The target was a purine-nucleoside phosphorylase, and the binder a 63-residue miniprotein. The site comprised a target strand, nearby loops and a hydrophobic helical surface.

Target sequence: MKALGASRLLLSNAAGCMNMDWKKGDLMLVDDHINLLPEDPLHGPNDSAKGPHFPDMSEAYTSDLKDKIVQMAAELNVELRRGIYAAVQGPNLETAAEYRMLKSLGADAVGMSTVPEVKVANHIGLPCAAISVLTDMCNPDALEPVDIQDIIATARTSEKALISLTLKFLENTHPS

Starting binder: QHYFHGLTLAILFNDDPDDDDDLVMAEPHYRGDLDDMDPDDRRVYDAFARMYERILEALRRRR

Modelled complex:
Amino acid sequence: MKALGASRLLLSNAAGCMNMDWKKGDLMLVDDHINLLPEDPLHGPNDSAKGPHFPDMSEAYTSDLKDKIVQMAAELNVELRRGIYAAVQGPNLETAAEYRMLKSLGADAVGMSTVPEVKVANHIGLPCAAISVLTDMCNPDALEPVDIQDIIATARTSEKALISLTLKFLENTHPS
Amino acid sequence: QHYFHGLTLAILFNDDPDDDDDLVMAEPHYRGDLDDMDPDDRRVYDAFARMYERILEALRRRR
């Protein structure tokens, strides 16, 4: 990535929302993440200790980029939430108790992506930021089956805001 | 939790003011096996993939 002349990475994903003060279609700037993804599905009995390589993740999502995105959202009059993204393996975390667990850990949104890309970016020193589209509400007190048409409509309400932010992010790209 | 939550859009930017090509690479990426999606999850996935493609089109036209 960096060897190709890239200077910044912007990620977007779709995530379930666990913050009940927010609504479907909101955009959430990822302040930090909780990684619950397995490292390698081919693990042997001793694979849990991959070695001493622990990249510095103290600023996994670049503060300067986050600050600029917040400013851009304000200039565009786009409501932008901020919170913690939890990455999980798959649909196995769908019970009310599991959502309560993720929320008690500090997560505002849950999905199955993004974290591997952020880890690579941090390993190579590439500044990065991520924005989640909150596609569905994961209310542990009122779990509902997914409404496909509602999620598709949610994508449409989020699209204009996300395009505007991405274009403005491109325009405000030169570190001075 | 649904399989369409495995979709990621990644956009790489070039900030060199002397280089007219300020978009290095952009692609939707799915973390998972698309063959595991039921038809309803696939419809949602396709809708988000098309949204991401429209974002990429907007970026390219801006150049």
């Amino acid at each position: 990535m960096k060897a190709l002349g890239a200077s910044r990475l912007l990620l977007s994903n779709a995530a379930g929302c666990m913050n009940m003060d927010w609504k479907k279609g909101d955009l959430m700037l990822v302040d930090d993440h909780i990684n619950l993804l397995p490292e390698d599905p081919l693990h042997g009995p001793n694979d849990s200790a991959k070695g001493p390589h622990f990249p510095d993740m103290s600023e996994a999502y670049t503060s300067d980029l986050k600050d600029k995105i917040v400013q851009m959202a304000a200039e565009l009059n786009v409501e932008l939430r901020r919170g913690i993204y939890a990455a999980v393996q798959g649909p196995n975390l769908e019970t009310a108790a599991e959502y309560r667990m993720l929320k008690s850990l500090g997560a505002d949104a849950v999905g199955m992506s993004t974290v591997p890309e952020v880890k690579v970016a941090n390993h190579i020193g590439l500044p990065c930021a991520a924005i989640s589209v909150l596609t569905d509400m994961c209310n542990p007190d009122a779990l509902e089956p997914v409404d496909i048409q509602d999620i598709i409509a949610t994508a449409r309400t989020s699209e204009k805001a996300l395009i505007s932010l991405t274009l403005k992010f491109l325009e405000n790209t030169h570190p001075s | 939790q649904h399989y369409f939550h495995g979709l990621t859009l990644a956009i790489l930017f070039n900030d060199d003011p002397d280089d007219d090509d300020d978009l290095v690479m952009a692609e939707p990426h799915y973390r998972g096996d698309l063959d595991d999606m039921d038809p309803d999850d696939r419809r949602v996935y396709d809708a988000f993939a098309r949204m991401y493609e429209r974002i990429l089109e907007a970026l390219r036209r801006r150049r």

The binder's first strand paired with target Ser7 to Ser12, its N-terminal loop lay near target Met112, and its helix ran along target Ile148 to Leu170. All structures and binding effects were computed rather than measured. Each mutant carried replacements in the binder and was compared with the reference, the best design so far.

## Mutant 1

With p.Leu9Val and p.Phe13Tyr, predicted binding was essentially unaffected. Both strand positions kept their backbone hydrogen bonds. Tyr13 still packed against target Arg8, Phe169 and Leu170, reached Thr173 and hydrogen-bonded to the Thr166 backbone, without evident benefit. The reference stayed.

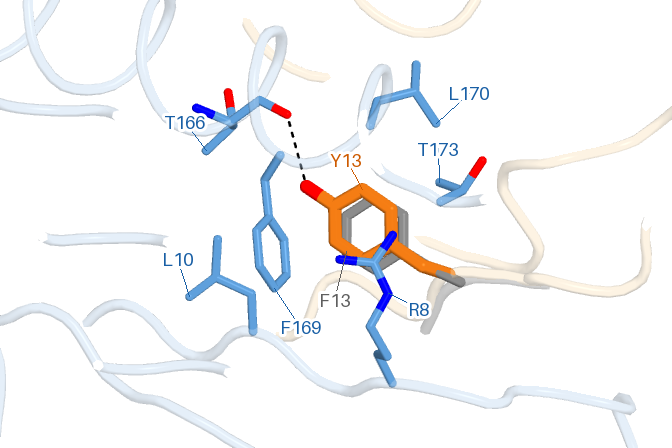
The p.Phe13Tyr replacement near target Arg8, Thr166, Phe169 and Leu170, with the old side chain gray, the new one orange and target residues blue. Throughout, dashed lines are the polar contacts of just the one model drawn; the discussion ignores those that don't recur across predictions.

## Mutant 2

The pair p.Leu9Pro and p.Leu12Thr appeared to have little effect on modelled binding. Pro9 retained the backbone bond to target Ser12, presumably through its carbonyl. The smaller Thr12 gave up leucine's packing against target Met1, Ala6 and Leu9, suggesting that this packing was dispensable. Neither replacement was kept.

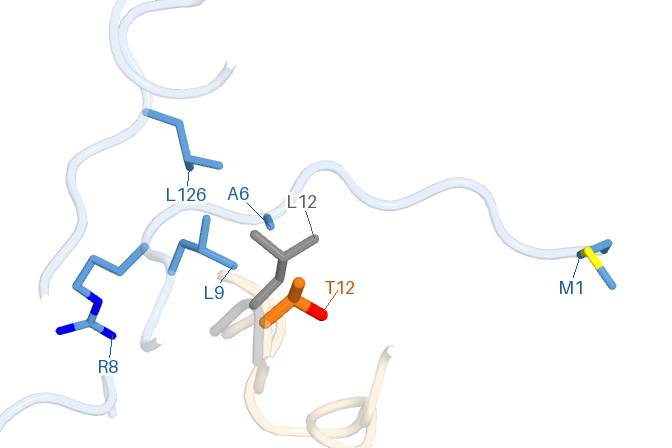
The p.Leu12Thr replacement beside target Met1, Ala6, Arg8 and Leu9.

## Mutant 3

Owing to p.His5Arg and p.Ile55Val, the predicted complex strengthened. In the binder's loop, His5 had hydrogen-bonded to target Thr135 and Asp136. The longer, positive Arg5 formed salt bridges with target Glu94 and Asp136 while keeping the backbone bond to Met112. Helical Val55 retained isoleucine's contacts with target Leu162, Ile163 and Thr166. Charge pairing was the likelier cause, though it was not isolated. This mutant became the reference.

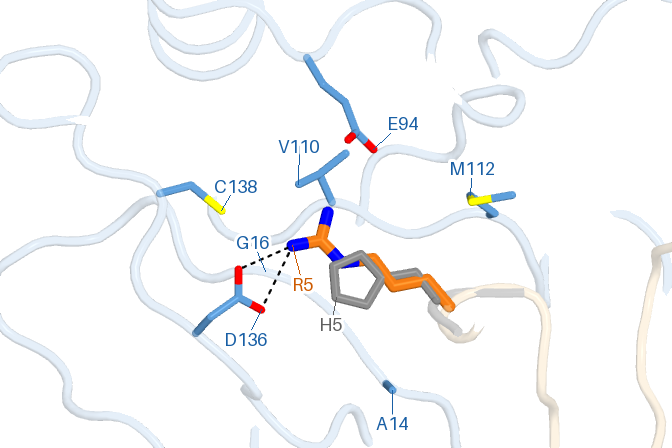
The p.His5Arg replacement among target Glu94, Met112 and Asp136.

## Mutant 4

Note: p.His2Arg with p.Leu59Ala was expected to weaken the complex. Arg2 exchanged histidine's hydrogen bond to target Glu94 for salt bridges with Glu94 and Asp136. On the binder's helix, Leu59 had covered target Thr166, Leu167 and Leu170, whereas alanine scarcely reached that surface. Lost hydrophobic packing plausibly explained the decline, and both replacements were dropped.

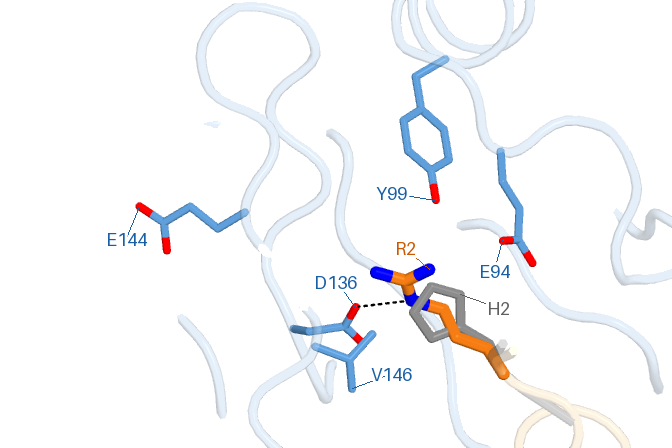
The p.His2Arg replacement near target Glu94, Asp136 and Val146.

## Mutant 5

On the matter of p.Tyr3Asn and p.Met51Ile, predicted binding suffered. Asn3 still touched target Pro91, but without an aromatic ring. Ile51, shorter and branched, kept target Glu159 but lost methionine's contact with Ala155. Binder Phe4 also slipped off target Ala14 and Thr135. Either replacement could have been responsible, and neither was retained.

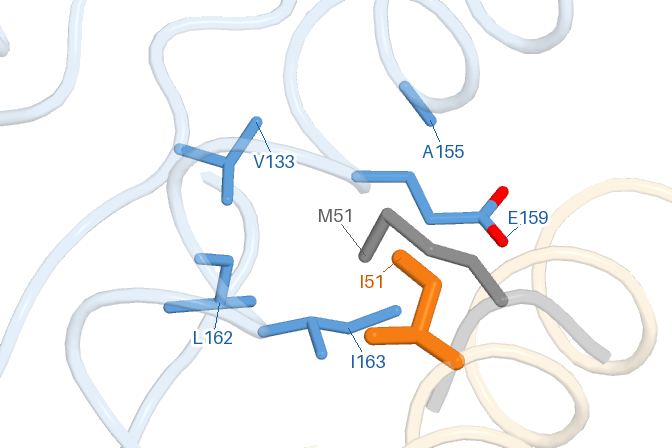
The p.Met51Ile replacement facing target Ala155 and Glu159.

## Mutant 6

Together, p.Arg31Leu and p.Val55Pro appeared to impair modelled binding severely. Leu31 only grazed target Pro116, against which the loop's arginine had packed. Pro55 lost target Leu162 and Thr166, resting on Ile163 and Leu167 instead. Proline lacks the amide hydrogen a helix needs, so it may have distorted this binding surface. The reference stood.

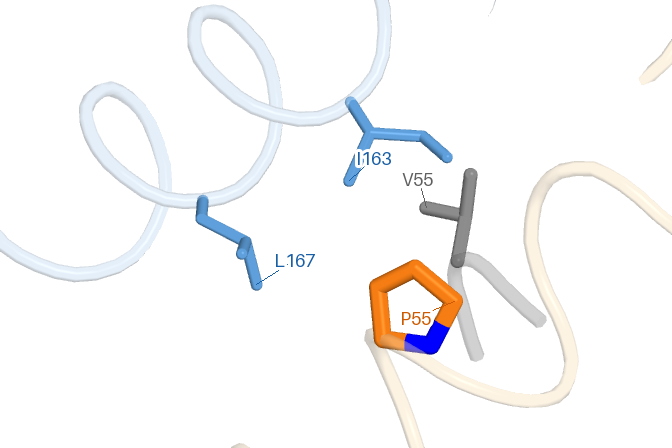
The p.Val55Pro replacement near target Ile163 and Leu167, with the old binder superimposed on the new pose.

## Mutant 7

Owing to p.Ala10Val alone, the computed complex strengthened. Alanine had hardly touched the target strand, whereas valine packed against target Leu11. Its branched side chain favors strand geometry and probably also filled spare room. Neighboring binder Leu9 gained packing against target Ser12. The replacement joined the reference.

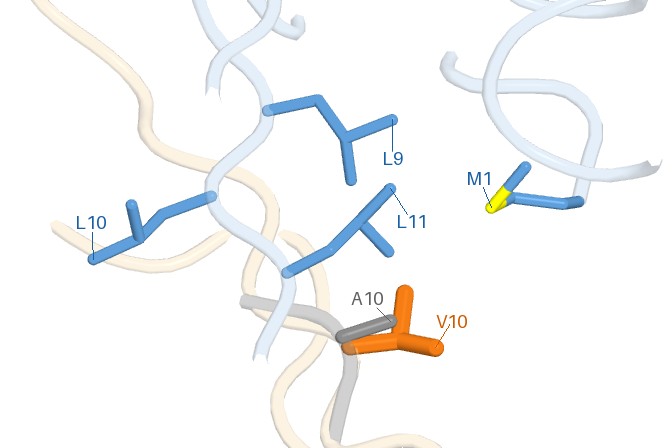
The p.Ala10Val replacement opposite target Leu9, Leu10 and Leu11.

## Mutant 8

Note: p.Gln1Gly with p.His29Lys was expected to strengthen the complex. Terminal Gly1, like glutamine, merely brushed target Pro91. On the binder's second strand, His29 had made little contact with target Glu117, but the longer, charged lysine formed a salt bridge with it. That pairing may have helped, although the replacements were not separated. Both were carried forward.

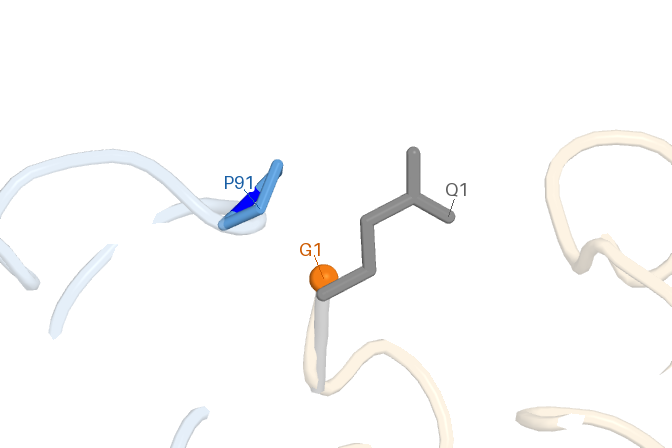
The p.Gln1Gly replacement beside target Pro91.

## Mutant 9

With p.Phe4Trp and p.Ala49Val, predicted binding improved. The loop's Phe4 had packed against target Ala14, Thr135 and Ile151, while the larger tryptophan kept only Ile151. Helix position 49 had no stable target contact before or after. Binder Leu7 gained a backbone hydrogen bond to target Ser113, but the contacts did not clearly explain the gain. This became the reference.

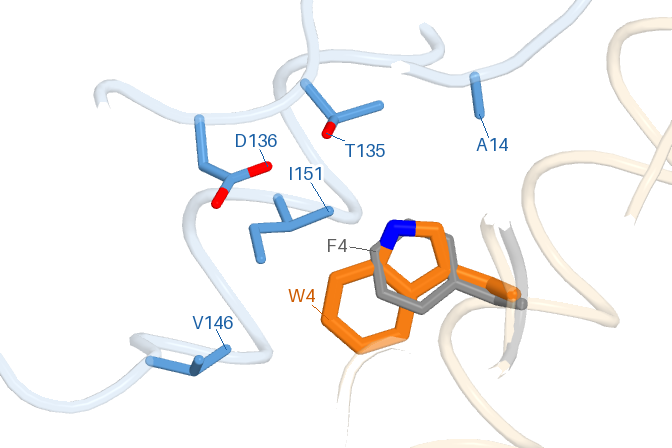
The p.Phe4Trp replacement near target Ala14, Thr135 and Ile151.

## Mutant 10

The pair p.His2Arg and p.Asp20Pro appeared to leave modelled binding much as it was. Arg2 again bridged to target Glu94 and Asp136, but lost histidine's packing against Val146. Binder Arg5 already engaged both acids, perhaps making another positive charge redundant. Loop position 20 had no lasting target contact with either residue. Neither replacement was adopted.

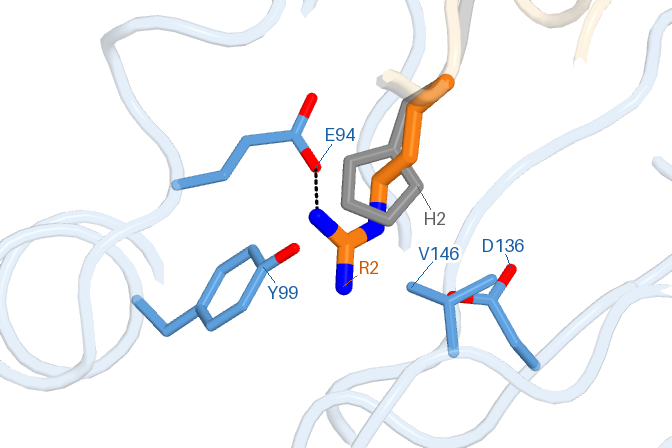
The p.His2Arg replacement near target Glu94, Tyr99, Asp136 and Val146.

## Mutant 11

Given p.His2Arg and p.Leu12Met, the predicted complex held about as before. Arg2 made the same salt bridges, and Met12 kept target Ala6 while losing Met1 and Leu9. Arginine's neutral showing with different partners pointed to p.Leu59Ala as the liability in mutant 4, although the reference had since changed. Both replacements were set aside.

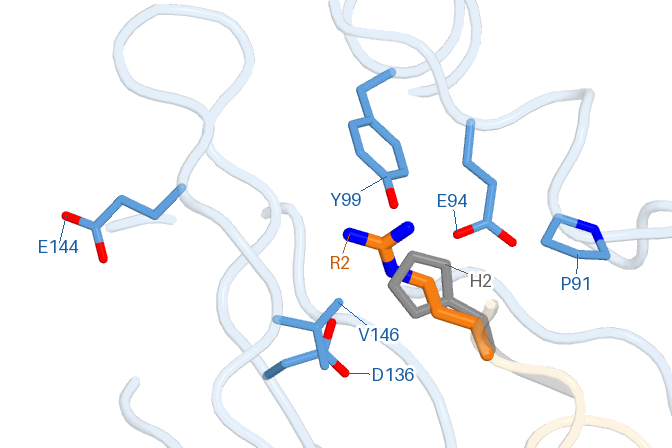
The p.His2Arg replacement among target Pro91, Glu94, Asp136 and Val146.

## Mutant 12

Note: p.Arg5Lys was expected to leave the complex essentially unchanged. Lysine kept the salt bridge to target Asp136 and the backbone bond to Met112. It lost the Glu94 bridge and a hydrogen bond that arginine had by then formed with target Tyr99. A positive charge near Asp136 therefore seemed sufficient. Arg5 remained in the reference.

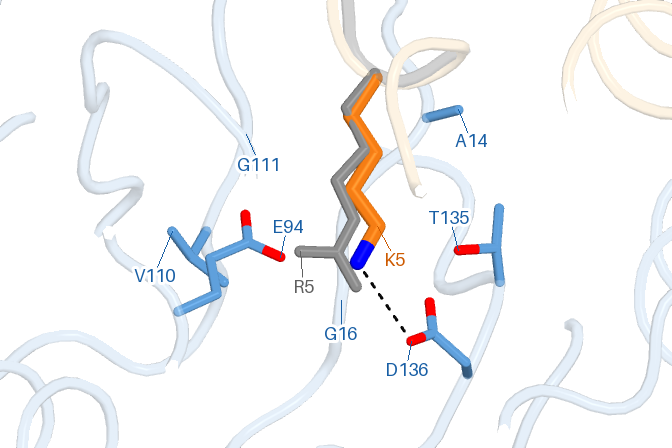
The p.Arg5Lys replacement near target Glu94, Gly111 and Asp136.

## Mutant 13

On the matter of p.Gly1Lys and p.Ala58Leu, predicted binding suffered. Both enlarged residues that had only skimmed the target: Lys1 packed against target Pro91, and helical Leu58 against Ile163. Binder His2, however, lost its hydrogen bond to target Glu94. The contacts offered no firm explanation, and the mutant was discarded.

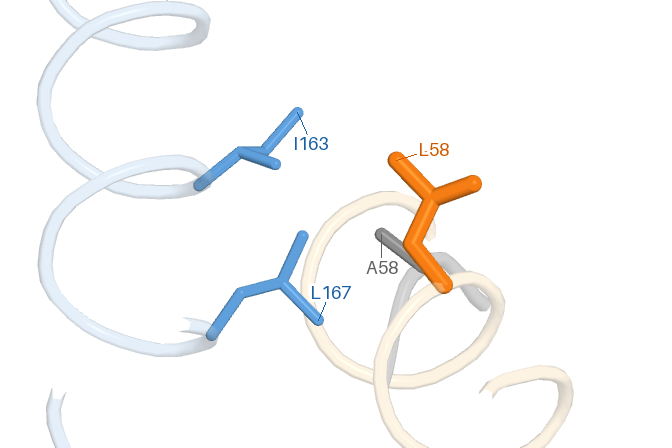
The p.Ala58Leu replacement facing target Ile163 and Leu167.

## Mutant 14

The pair p.Leu7Asp and p.Asn14Tyr appeared to impair modelled binding greatly. Asp7 kept the backbone bond to target Ser113 but put a charge, and a poor strand former, in a hydrophobic residue's place. Where the loop's Asn14 had made little contact, tyrosine packed against target Gly5 and Ala6 and hydrogen-bonded to the Lys2 backbone. Binder Leu12, Asp15 and Val24 lost packing nearby, suggesting a disturbed fit. Blame could not be divided, and neither was kept.

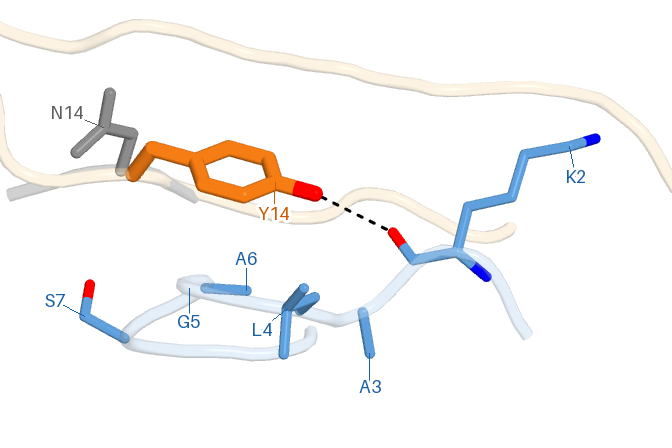
The p.Asn14Tyr replacement along target Lys2 to Ser7.

## Mutant 15

Given p.Phe48Leu and p.Arg54Glu, the computed complex stayed about as strong. On the binder's helix, Leu48 kept target Ala14 but lost Val133, Thr135, Ile151 and Ala155. Glu54 turned a salt bridge with target Glu159 into a meeting of like charges. New packing of binder Trp4 on target Val146 and binder Met51 on target Val133 may have compensated. The reference was retained.

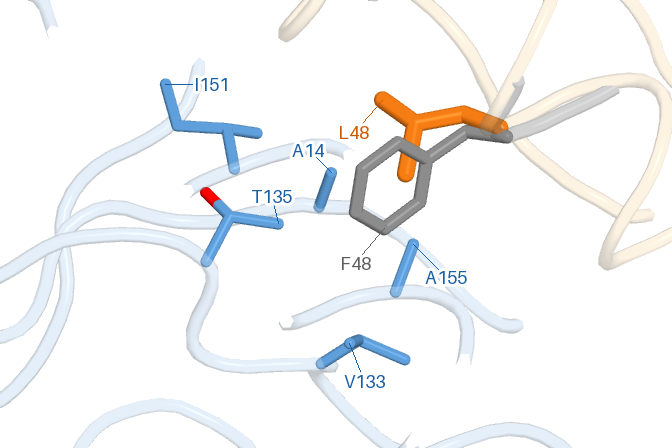
The p.Phe48Leu replacement among target Ala14, Val133, Thr135, Ile151 and Ala155.

## Mutant 16

Note: p.Arg5Met with p.Thr8Ala was expected to weaken the complex. Neutral Met5 kept the backbone bond to target Met112 but lost the salt bridges to Glu94 and Asp136. Ala8 lost threonine's hydrogen bond to target Ser113 and its packing against Leu11. Since lysine had been tolerated at position 5, charge loss was a plausible cause, though the strand replacement may have contributed. Neither was kept.

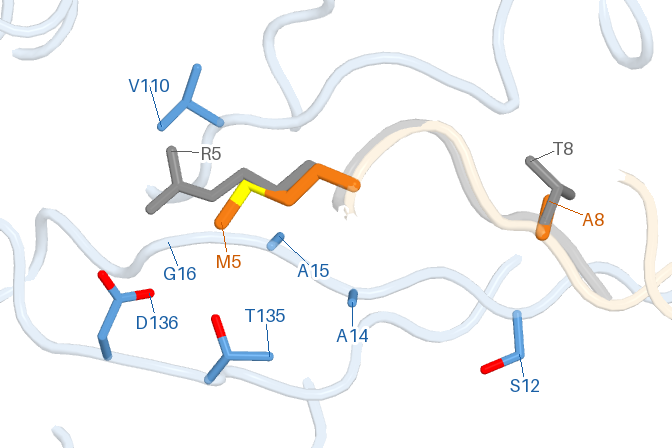
The p.Arg5Met and p.Thr8Ala replacements near target Ser12, Ala14, Ala15 and Asp136.

## Overall best design

Mutant 9 was the best design, with far better predicted binding than the start and a confidently modelled interface. It carried p.Gln1Gly, p.Phe4Trp, p.His5Arg, p.Ala10Val, p.His29Lys, p.Ala49Val and p.Ile55Val. The Lys29 salt bridge was not evident in its final model.

Final binder: GHYWRGLTLVILFNDDPDDDDDLVMAEPKYRGDLDDMDPDDRRVYDAFVRMYERVLEALRRRR

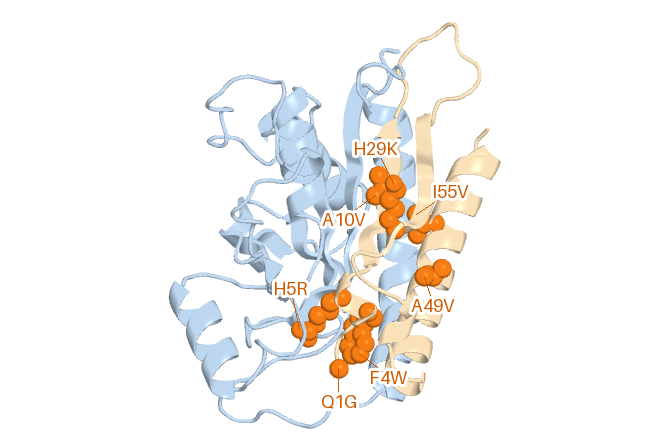
The final complex, with the target pale blue, the binder pale orange and side chains differing from the start as orange spheres.

## What the target wanted

The predictions favored a binder strand paired through positions 9, 11 and 13 with target Ser7 to Ser12. Valine at binder position 10, against target Leu11, was the only improvement isolated. They also favored arginine or lysine at position 5 beside target Asp136 and, less certainly, threonine at 8 for target Ser113 and lysine at 29 for target Glu117.

The favored designs had aromatic residues at binder positions 3 and 4, against target Pro91 and Ile151, and an unbroken helix presenting hydrophobic Met51, Val55 and Leu59 to target Ala155 through Leu170. Binder positions 2, 9, 12, 13, 48 and 54 tolerated the alternatives tried.

On evidence from paired replacements, the predictions argued most strongly against Pro55 with Leu31 and Asp7 with Tyr14. They also disfavored shrinking Leu59, removing the charge at 5 together with the hydroxyl at 8, combining Asn3 with Ile51, and enlarging positions 1 and 58 together.